A tryptophan at the end of a helix marked the binding site, a patch of leucines and valines flanked by charged residues. The target was a co-chaperone DjlA N-terminal domain-containing protein from Myxococcota, or possibly one domain of it. All structures and binding outcomes here were computed, not measured in the lab.

Target sequence: MHEQDKAILQSLVSVAWADGAFEQREREMLEALIESFGASEEDAVEIRTYADKERTLEDIPLTELSADDRRLLIQHAVVLSWVDGVQHEKEIQFLERLREQLNIPEDEAKSLIEVANHRAKNLLKLLEEEAAKE

Starting binder: EEEEDEEIEEEIEKIMKIVYLAAGLQAELLMEFMEDSDDDDDDAKEKAEKITDAAKKRVKRVKKKYKEAKEAAQ

Folding the sequences together gives this model.
Amino acid sequence: MHEQDKAILQSLVSVAWADGAFEQREREMLEALIESFGASEEDAVEIRTYADKERTLEDIPLTELSADDRRLLIQHAVVLSWVDGVQHEKEIQFLERLREQLNIPEDEAKSLIEVANHRAKNLLKLLEEEAAKE
Amino acid sequence: EEEEDEEIEEEIEKIMKIVYLAAGLQAELLMEFMEDSDDDDDDAKEKAEKITDAAKKRVKRVKKKYKEAKEAAQ
Repeated sequence: MHEQDKAILQSLVSVAWADGAFEQREREMLEALIESFGASEEDAVEIRTYADKERTLEDIPLTELSADDRRLLIQHAVVLSWVDGVQHEKEIQFLERLREQLNIPEDEAKSLIEVANHRAKNLLKLLEEEAAKE
Repeated sequence: EEEEDEEIEEEIEKIMKIVYLAAGLQAELLMEFMEDSDDDDDDAKEKAEKITDAAKKRVKRVKKKYKEAKEAAQ
């Protein structure tokens, strides 16, 4: 796993903690991210340990995130906000705080969020189709 | 008791959703990143397909894991 990817995963842990509690659902989310990013077992242990402590948005390692990393991070945060099948106003307000923390320009973030919202809806539709095969 | 069962099933569904959303977005972003590089499109598709397939399998494992845990607690 590249050092940038580890910083992104640690940032997503901080986002999940800041958005609410980091419990069973968020732990399973983290395992899915670790697998999809292709983390080594050593890096996976480090990331899991990072998640064992309460985090805030101020814990995001900004100096380790490139501009592209920050844009990837906010897209993940947007997609994950759709877990209930809808995006609530509190999630939208939280995403604005994240945008400010990451120092992403408003017009650029708006475009990223629109695309990420579309992706989230499509992914949920695909999951429903896969579940229907059972 | 029926309400508790429905709440547990809803939580299982949310876990399935967040797992699939997390892995699925990574697969889509990988496809876009590879298209902007000199890498072959076939390599990007293969990597994204592996992530998507792994995501589908993980969703099934999560569903089974938590359904079995629910039954054991009853």

The 74-residue minibinder laid its first helix across the site, with its second helix adding contacts alongside. Each variant was built on the working design, the best so far, and compared with it. All changes were to the binder.

## Variant 1

K to T at position 17, with Y to N at position 66, made predicted binding much weaker. On the first helix, the shorter T17 still touched target V83 and L127 but lost L124. On the second, Y66 had packed against and hydrogen-bonded to target Q24 and E28, whereas N66 held no lasting contact. Either shortening could have been responsible.

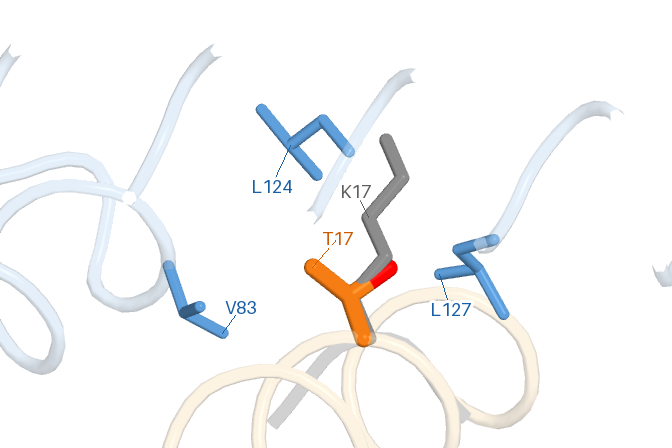
K to T at position 17 near target V83, L124 and L127, with the old side chain gray, the new one orange and target residues blue. These views use one predicted model apiece and draw its polar contacts as dashes; a bond that most other predictions lack is treated as absent in the text.

## Variant 2

The binder bearing E to K at position 11 and E to L at position 28 was predicted to stick far worse than the working design. These first-helix glutamates had formed salt bridges with target R25 and R119, respectively. K11 found no stable partner, and L28 lay against target L123 instead. Leaving both arginines with less counter-charge probably hurt.

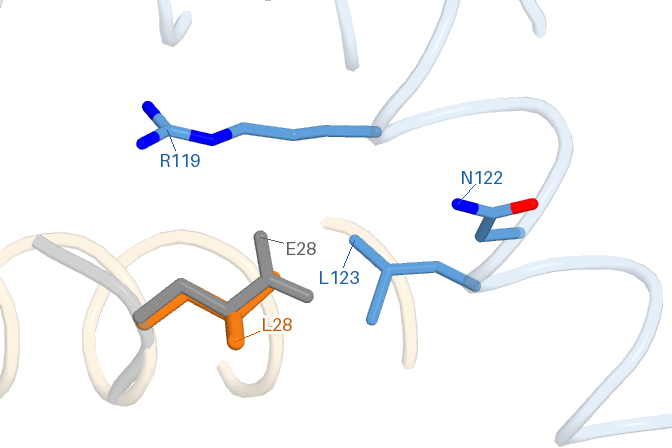
E to L at position 28, with target R119, N122 and L123.

## Variant 3

With L to I at position 25 and Q to R at position 26, interaction with the target was predicted to be favoured. In the first helix, I25 kept the leucine's contacts with target H76 and V79 but lost Q75. R26 rested on target S36 and F37, as the glutamine had, and added a salt bridge to D5. That charge pair was a plausible source of the gain, though neither change was tested alone. Both were carried forward.

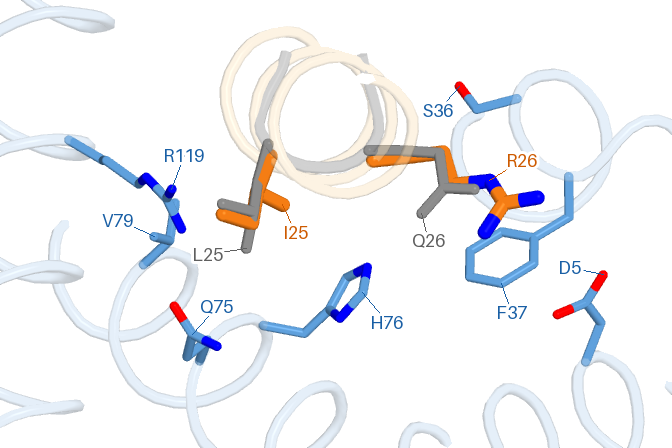
L to I at position 25 and Q to R at position 26, with target D5, S36, F37, H76 and V79.

## Variant 4

L to R at position 29, with K to E at position 65, made modelled binding much weaker, and the binder could not be placed reliably. L29 had nestled against target L72, Q75 and H76, and K65 had paired with target E28. Putting a charge into that packing and facing one acid with another were both possible causes.

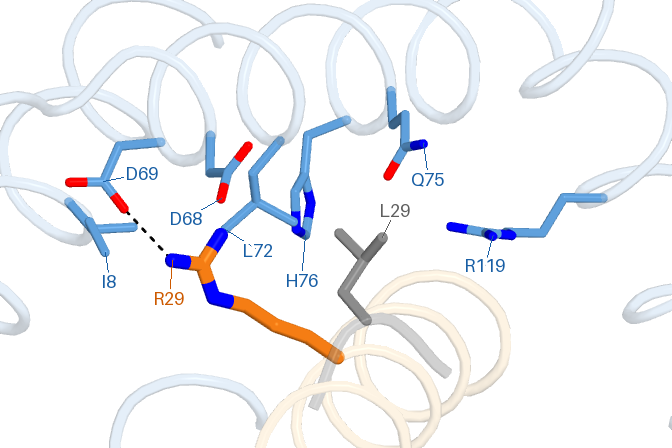
L to R at position 29, with target L72, Q75 and H76.

## Variant 5

The binder bearing I to S at position 18 and I to F at position 25 was expected to stick far worse. I18 had covered target R25, M29 and V83, while the small, polar serine reached only M29. F25 extended its contacts to target Q75 and R119, and binder E28 lost its salt bridge to R119. Lost nonpolar packing, crowding by the ring, or both could have explained the drop.

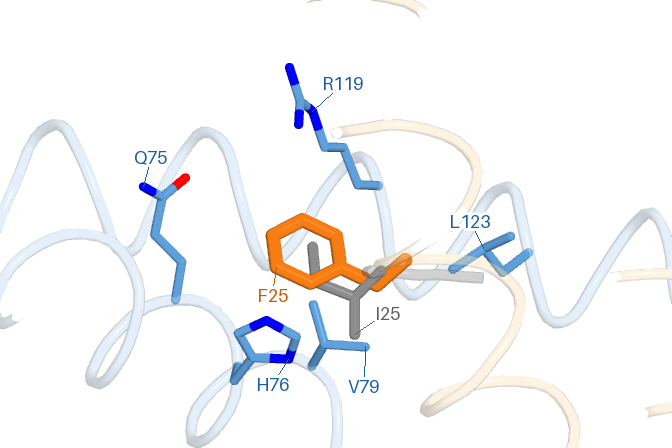
I to F at position 25, with target Q75, H76, V79 and R119.

## Variant 6

With I to F at position 25 and K to R at position 65, the computed interaction was strongly disfavoured. R65 preserved the salt bridge to target E28. F25 again spread onto target Q75 and R119, while binder L29 lost Q75 and binder E28 stopped packing against R119. This suggested that the ring displaced its neighbours, although its effect was not isolated.

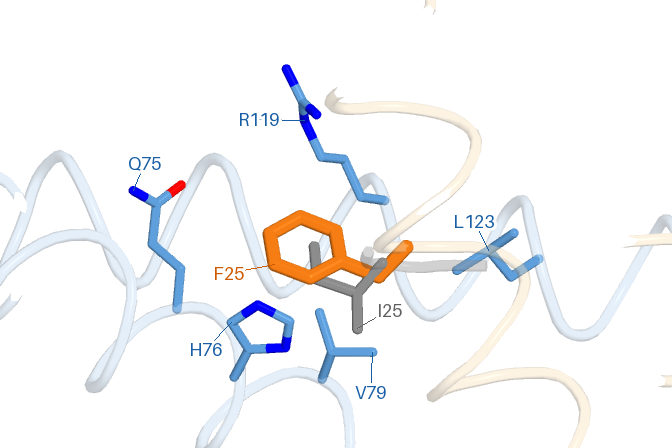
I to F at position 25, beside target Q75, V79, R119 and L123.

## Variant 7

I to V at position 25 made essentially no difference to predicted binding. Valine kept target H76 and V79 and also touched R119, so a smaller branched side chain appeared sufficient. The working design retained isoleucine.

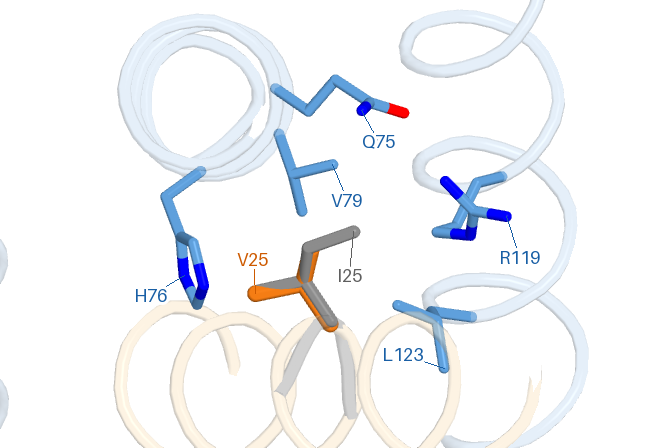
I to V at position 25, with target H76, V79 and R119.

## Variant 8

The binder bearing M to L at position 16 and E to M at position 32 was predicted to hold on far less well. Either residue at 16 only grazed target L127. Further along the first helix, E32 had formed a salt bridge with target R119, whereas the uncharged M32 merely brushed Q75, V115 and R119. The missing charge pair was the likelier cause.

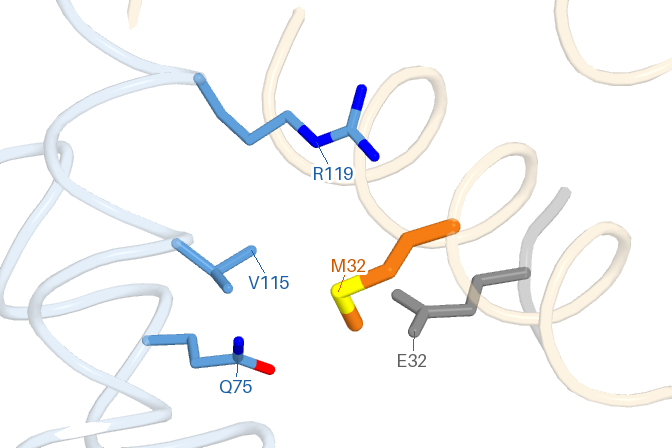
E to M at position 32, with target Q75, V115 and R119.

## Variant 9

With E to S at position 32 and F to W at position 33, interaction was disfavoured in the model. Serine gave up the salt bridge to target R119, and the bulkier W33 hardly met target L72, against which F33 had packed. This again hinted that position 32 needed an acid, though the tryptophan may have contributed.

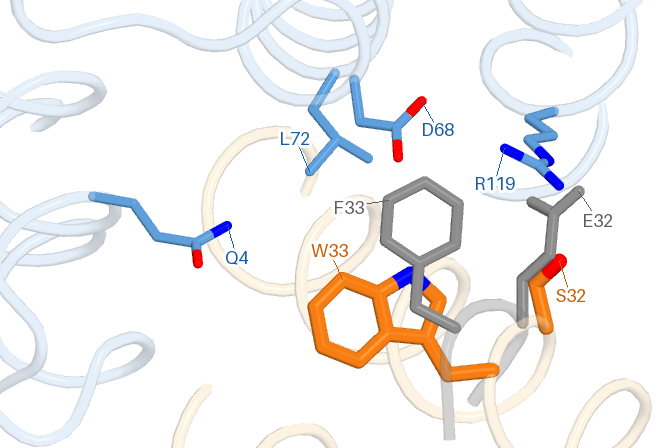
E to S at position 32 and F to W at position 33, with target L72 and R119.

## Variant 10

K to R at position 17 made predicted binding stronger. The lysine had lain against target L124 and L127. Arginine kept L124, let go of L127 and reached a target loop, packing against D84 and G85 and hydrogen-bonding to the backbone of V83. Its long side chain and broad hydrogen-bonding tip probably suited that loop. R17 joined the working design.

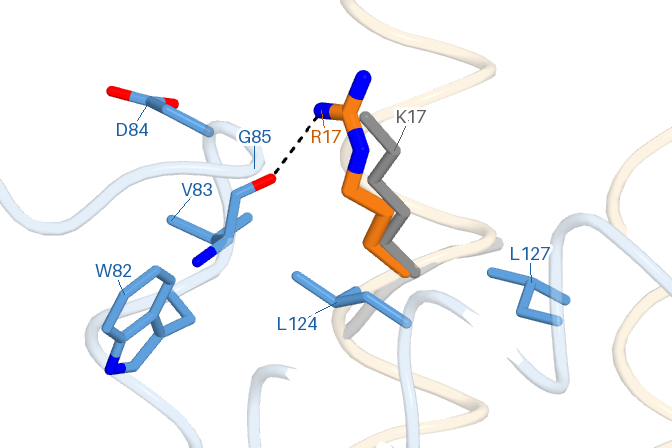
K to R at position 17, with target V83, D84, G85 and L124.

## Variant 11

The binder bearing M to Q at position 16 and I to T at position 51 was expected to stick much less well. Q16 made fuller contact with target L127, and T51, on the second helix, still met target S36. These local contacts did not explain the result. Further away, binder E11 and K14 lost their contacts with target R25, perhaps through a shift of the helix.

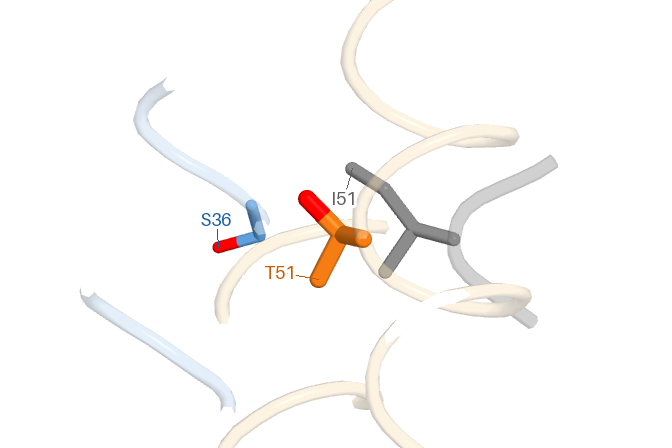
I to T at position 51, with target S36.

## Variant 12

With K to L at position 67, the predicted interaction was about the same. Neither side chain at this second-helix position had a persistent target partner. The change was not kept.

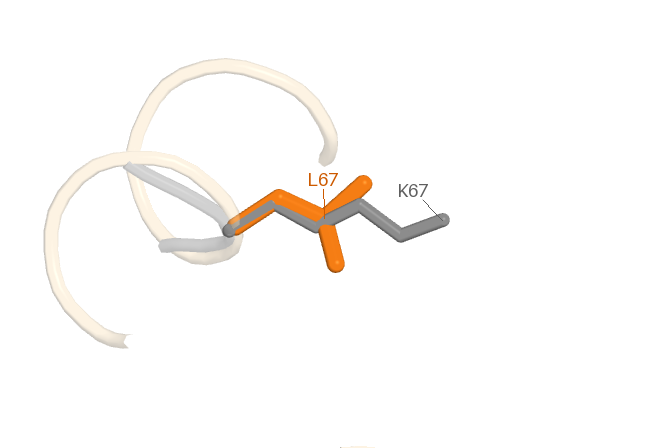
K to L at position 67, with no target residue close enough to be drawn.

## Variant 13

Y to F at position 20 left modelled binding much as it was. Both rings, projecting from the first helix, lay on target L123, L126 and L127, so the hydroxyl seemed dispensable. The working design kept tyrosine.

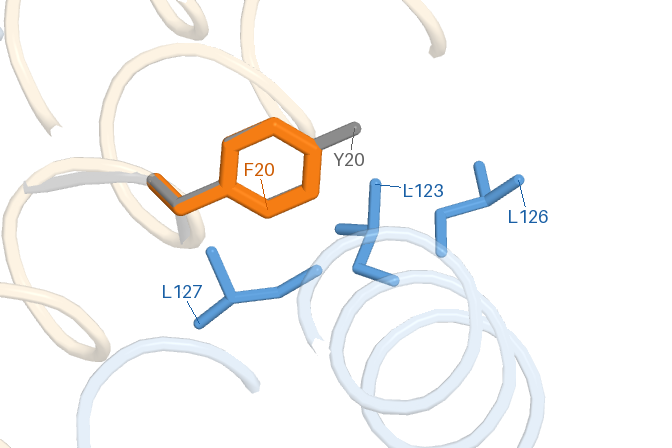
Y to F at position 20, with target L123, L126 and L127.

## Variant 14

The binder bearing Y to E at position 20 was predicted to stick far worse, and no trustworthy binding mode emerged. A charged side chain had replaced the ring covering three target leucines. Given that phenylalanine was tolerated, this patch appeared to need nonpolar cover.

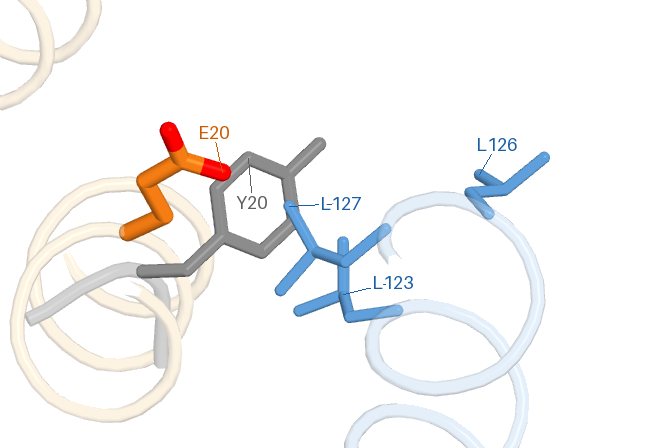
Y to E at position 20, beside target L123, L126 and L127.

## Variant 15

With L to F at position 21, the computed interaction was strongly disfavoured, and the binder's placement became uncertain. L21, midway along the first helix, had filled a pocket formed by target V79, W82, A120, L123 and L124. Phenylalanine is also hydrophobic, so its size or rigid shape was the likely problem.

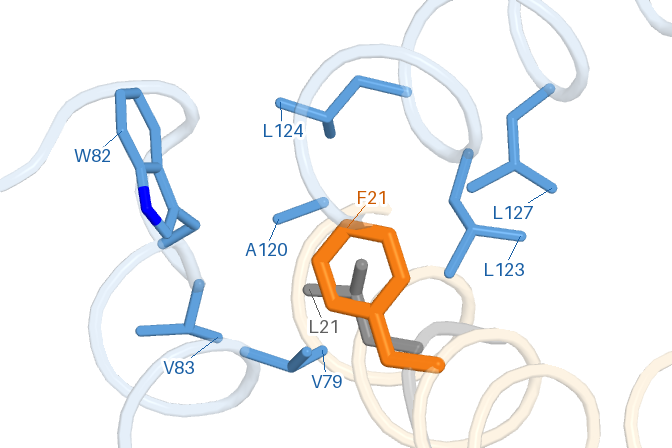
L to F at position 21, with target V79, W82, A120, L123 and L124.

## Variant 16

K to R at position 60 made little difference to predicted binding. On the second helix, the lysine had skimmed target E130, while arginine formed a salt bridge with E134. That pair involved the last residue of the target sequence and may have been too exposed to matter. Lysine stayed.

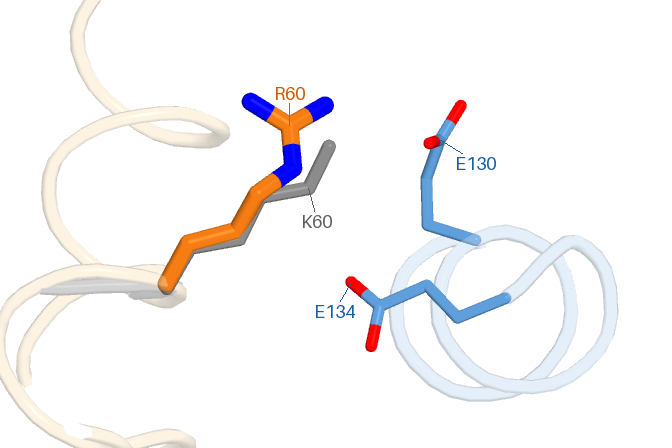
K to R at position 60, with target E130 and E134.

## Variant 17

The binder bearing K to L at position 14 was expected to stick far worse than the working design. Leucine kept the packing against target R25 and V83 and removed a positive charge near R25. However, it could not form the lysine's salt bridge to target D84, and binder E11 also lost its bridge to R25. These pairs apparently outweighed any relief from repulsion.

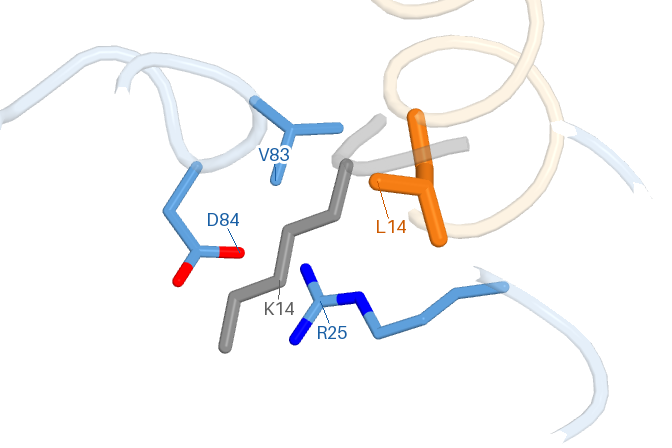
K to L at position 14, with target R25, V83 and D84.

## Variant 18

With I to V at position 25, now alongside R17, interaction was predicted to be largely unaffected. Valine touched target H76 and V79 just as isoleucine had, again suggesting that either fitted. Isoleucine was retained.

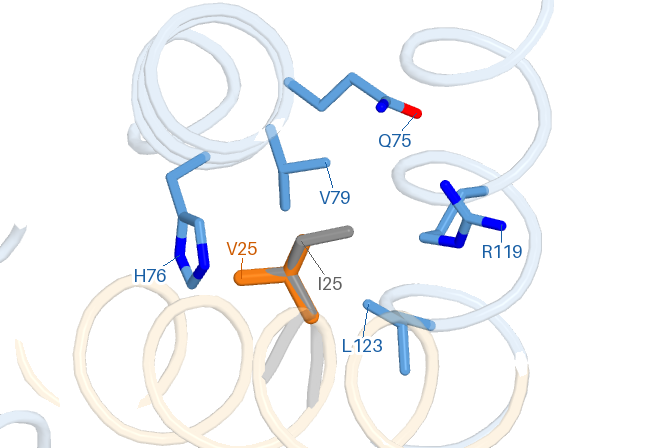
I to V at position 25, beside target H76 and V79.

## Variant 19

R to F at position 26 made predicted binding much weaker. The ring kept target F37 and reached I8, L12, L72 and H76, but gave up S36 and the salt bridge to D5. Binder E11 also lost its pairing with target R25. The wider hydrophobic contact apparently did not compensate for the lost polar interactions.

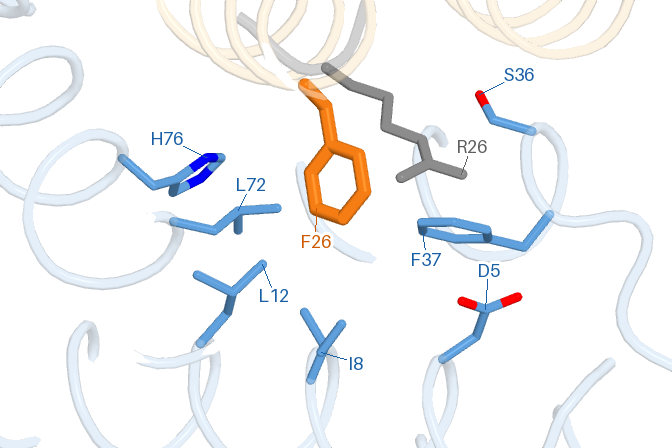
R to F at position 26, with target D5, I8, L12, S36, F37, L72 and H76.

## The resulting design

The best design overall was variant 10, which carried K to R at position 17, L to I at position 25 and Q to R at position 26. Its interface was modelled with confidence, and it was predicted to bind better than the starting binder.

Final binder: EEEEDEEIEEEIEKIMRIVYLAAGIRAELLMEFMEDSDDDDDDAKEKAEKITDAAKKRVKRVKKKYKEAKEAAQ

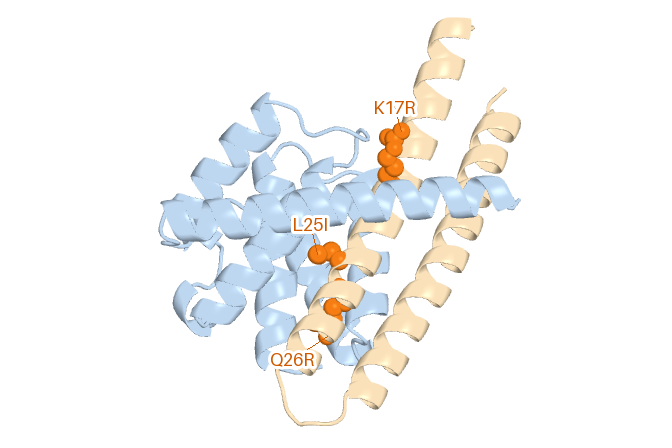
The whole final complex, with the target pale blue, the binder pale orange and the side chains that differ from the start as orange spheres.

## What the target wanted

The predictions favoured a closely fitted nonpolar face on the binder's first helix. They called for leucine at 21 in the pocket beside target W82, tyrosine or phenylalanine at 20 over target L123, L126 and L127, and isoleucine or valine at 25 against target H76 and V79. Paired changes also pointed to keeping binder I18 and L29.

Around that face, they favoured matched polar partners: lysine at 14 for target D84, arginine at 17 for the backbone of target V83, and arginine at 26 for target D5. With less certainty, they supported glutamates at 11 for target R25 and at 28 and 32 for target R119, along with binder K65 and Y66 beside target E28. Binder positions 60 and 67 tolerated the changes tried.

The predictions argued against phenylalanine at 21 and probably 25, an acid over the leucine patch, and trading the salt bridges at 14 or 26 for hydrophobic contact.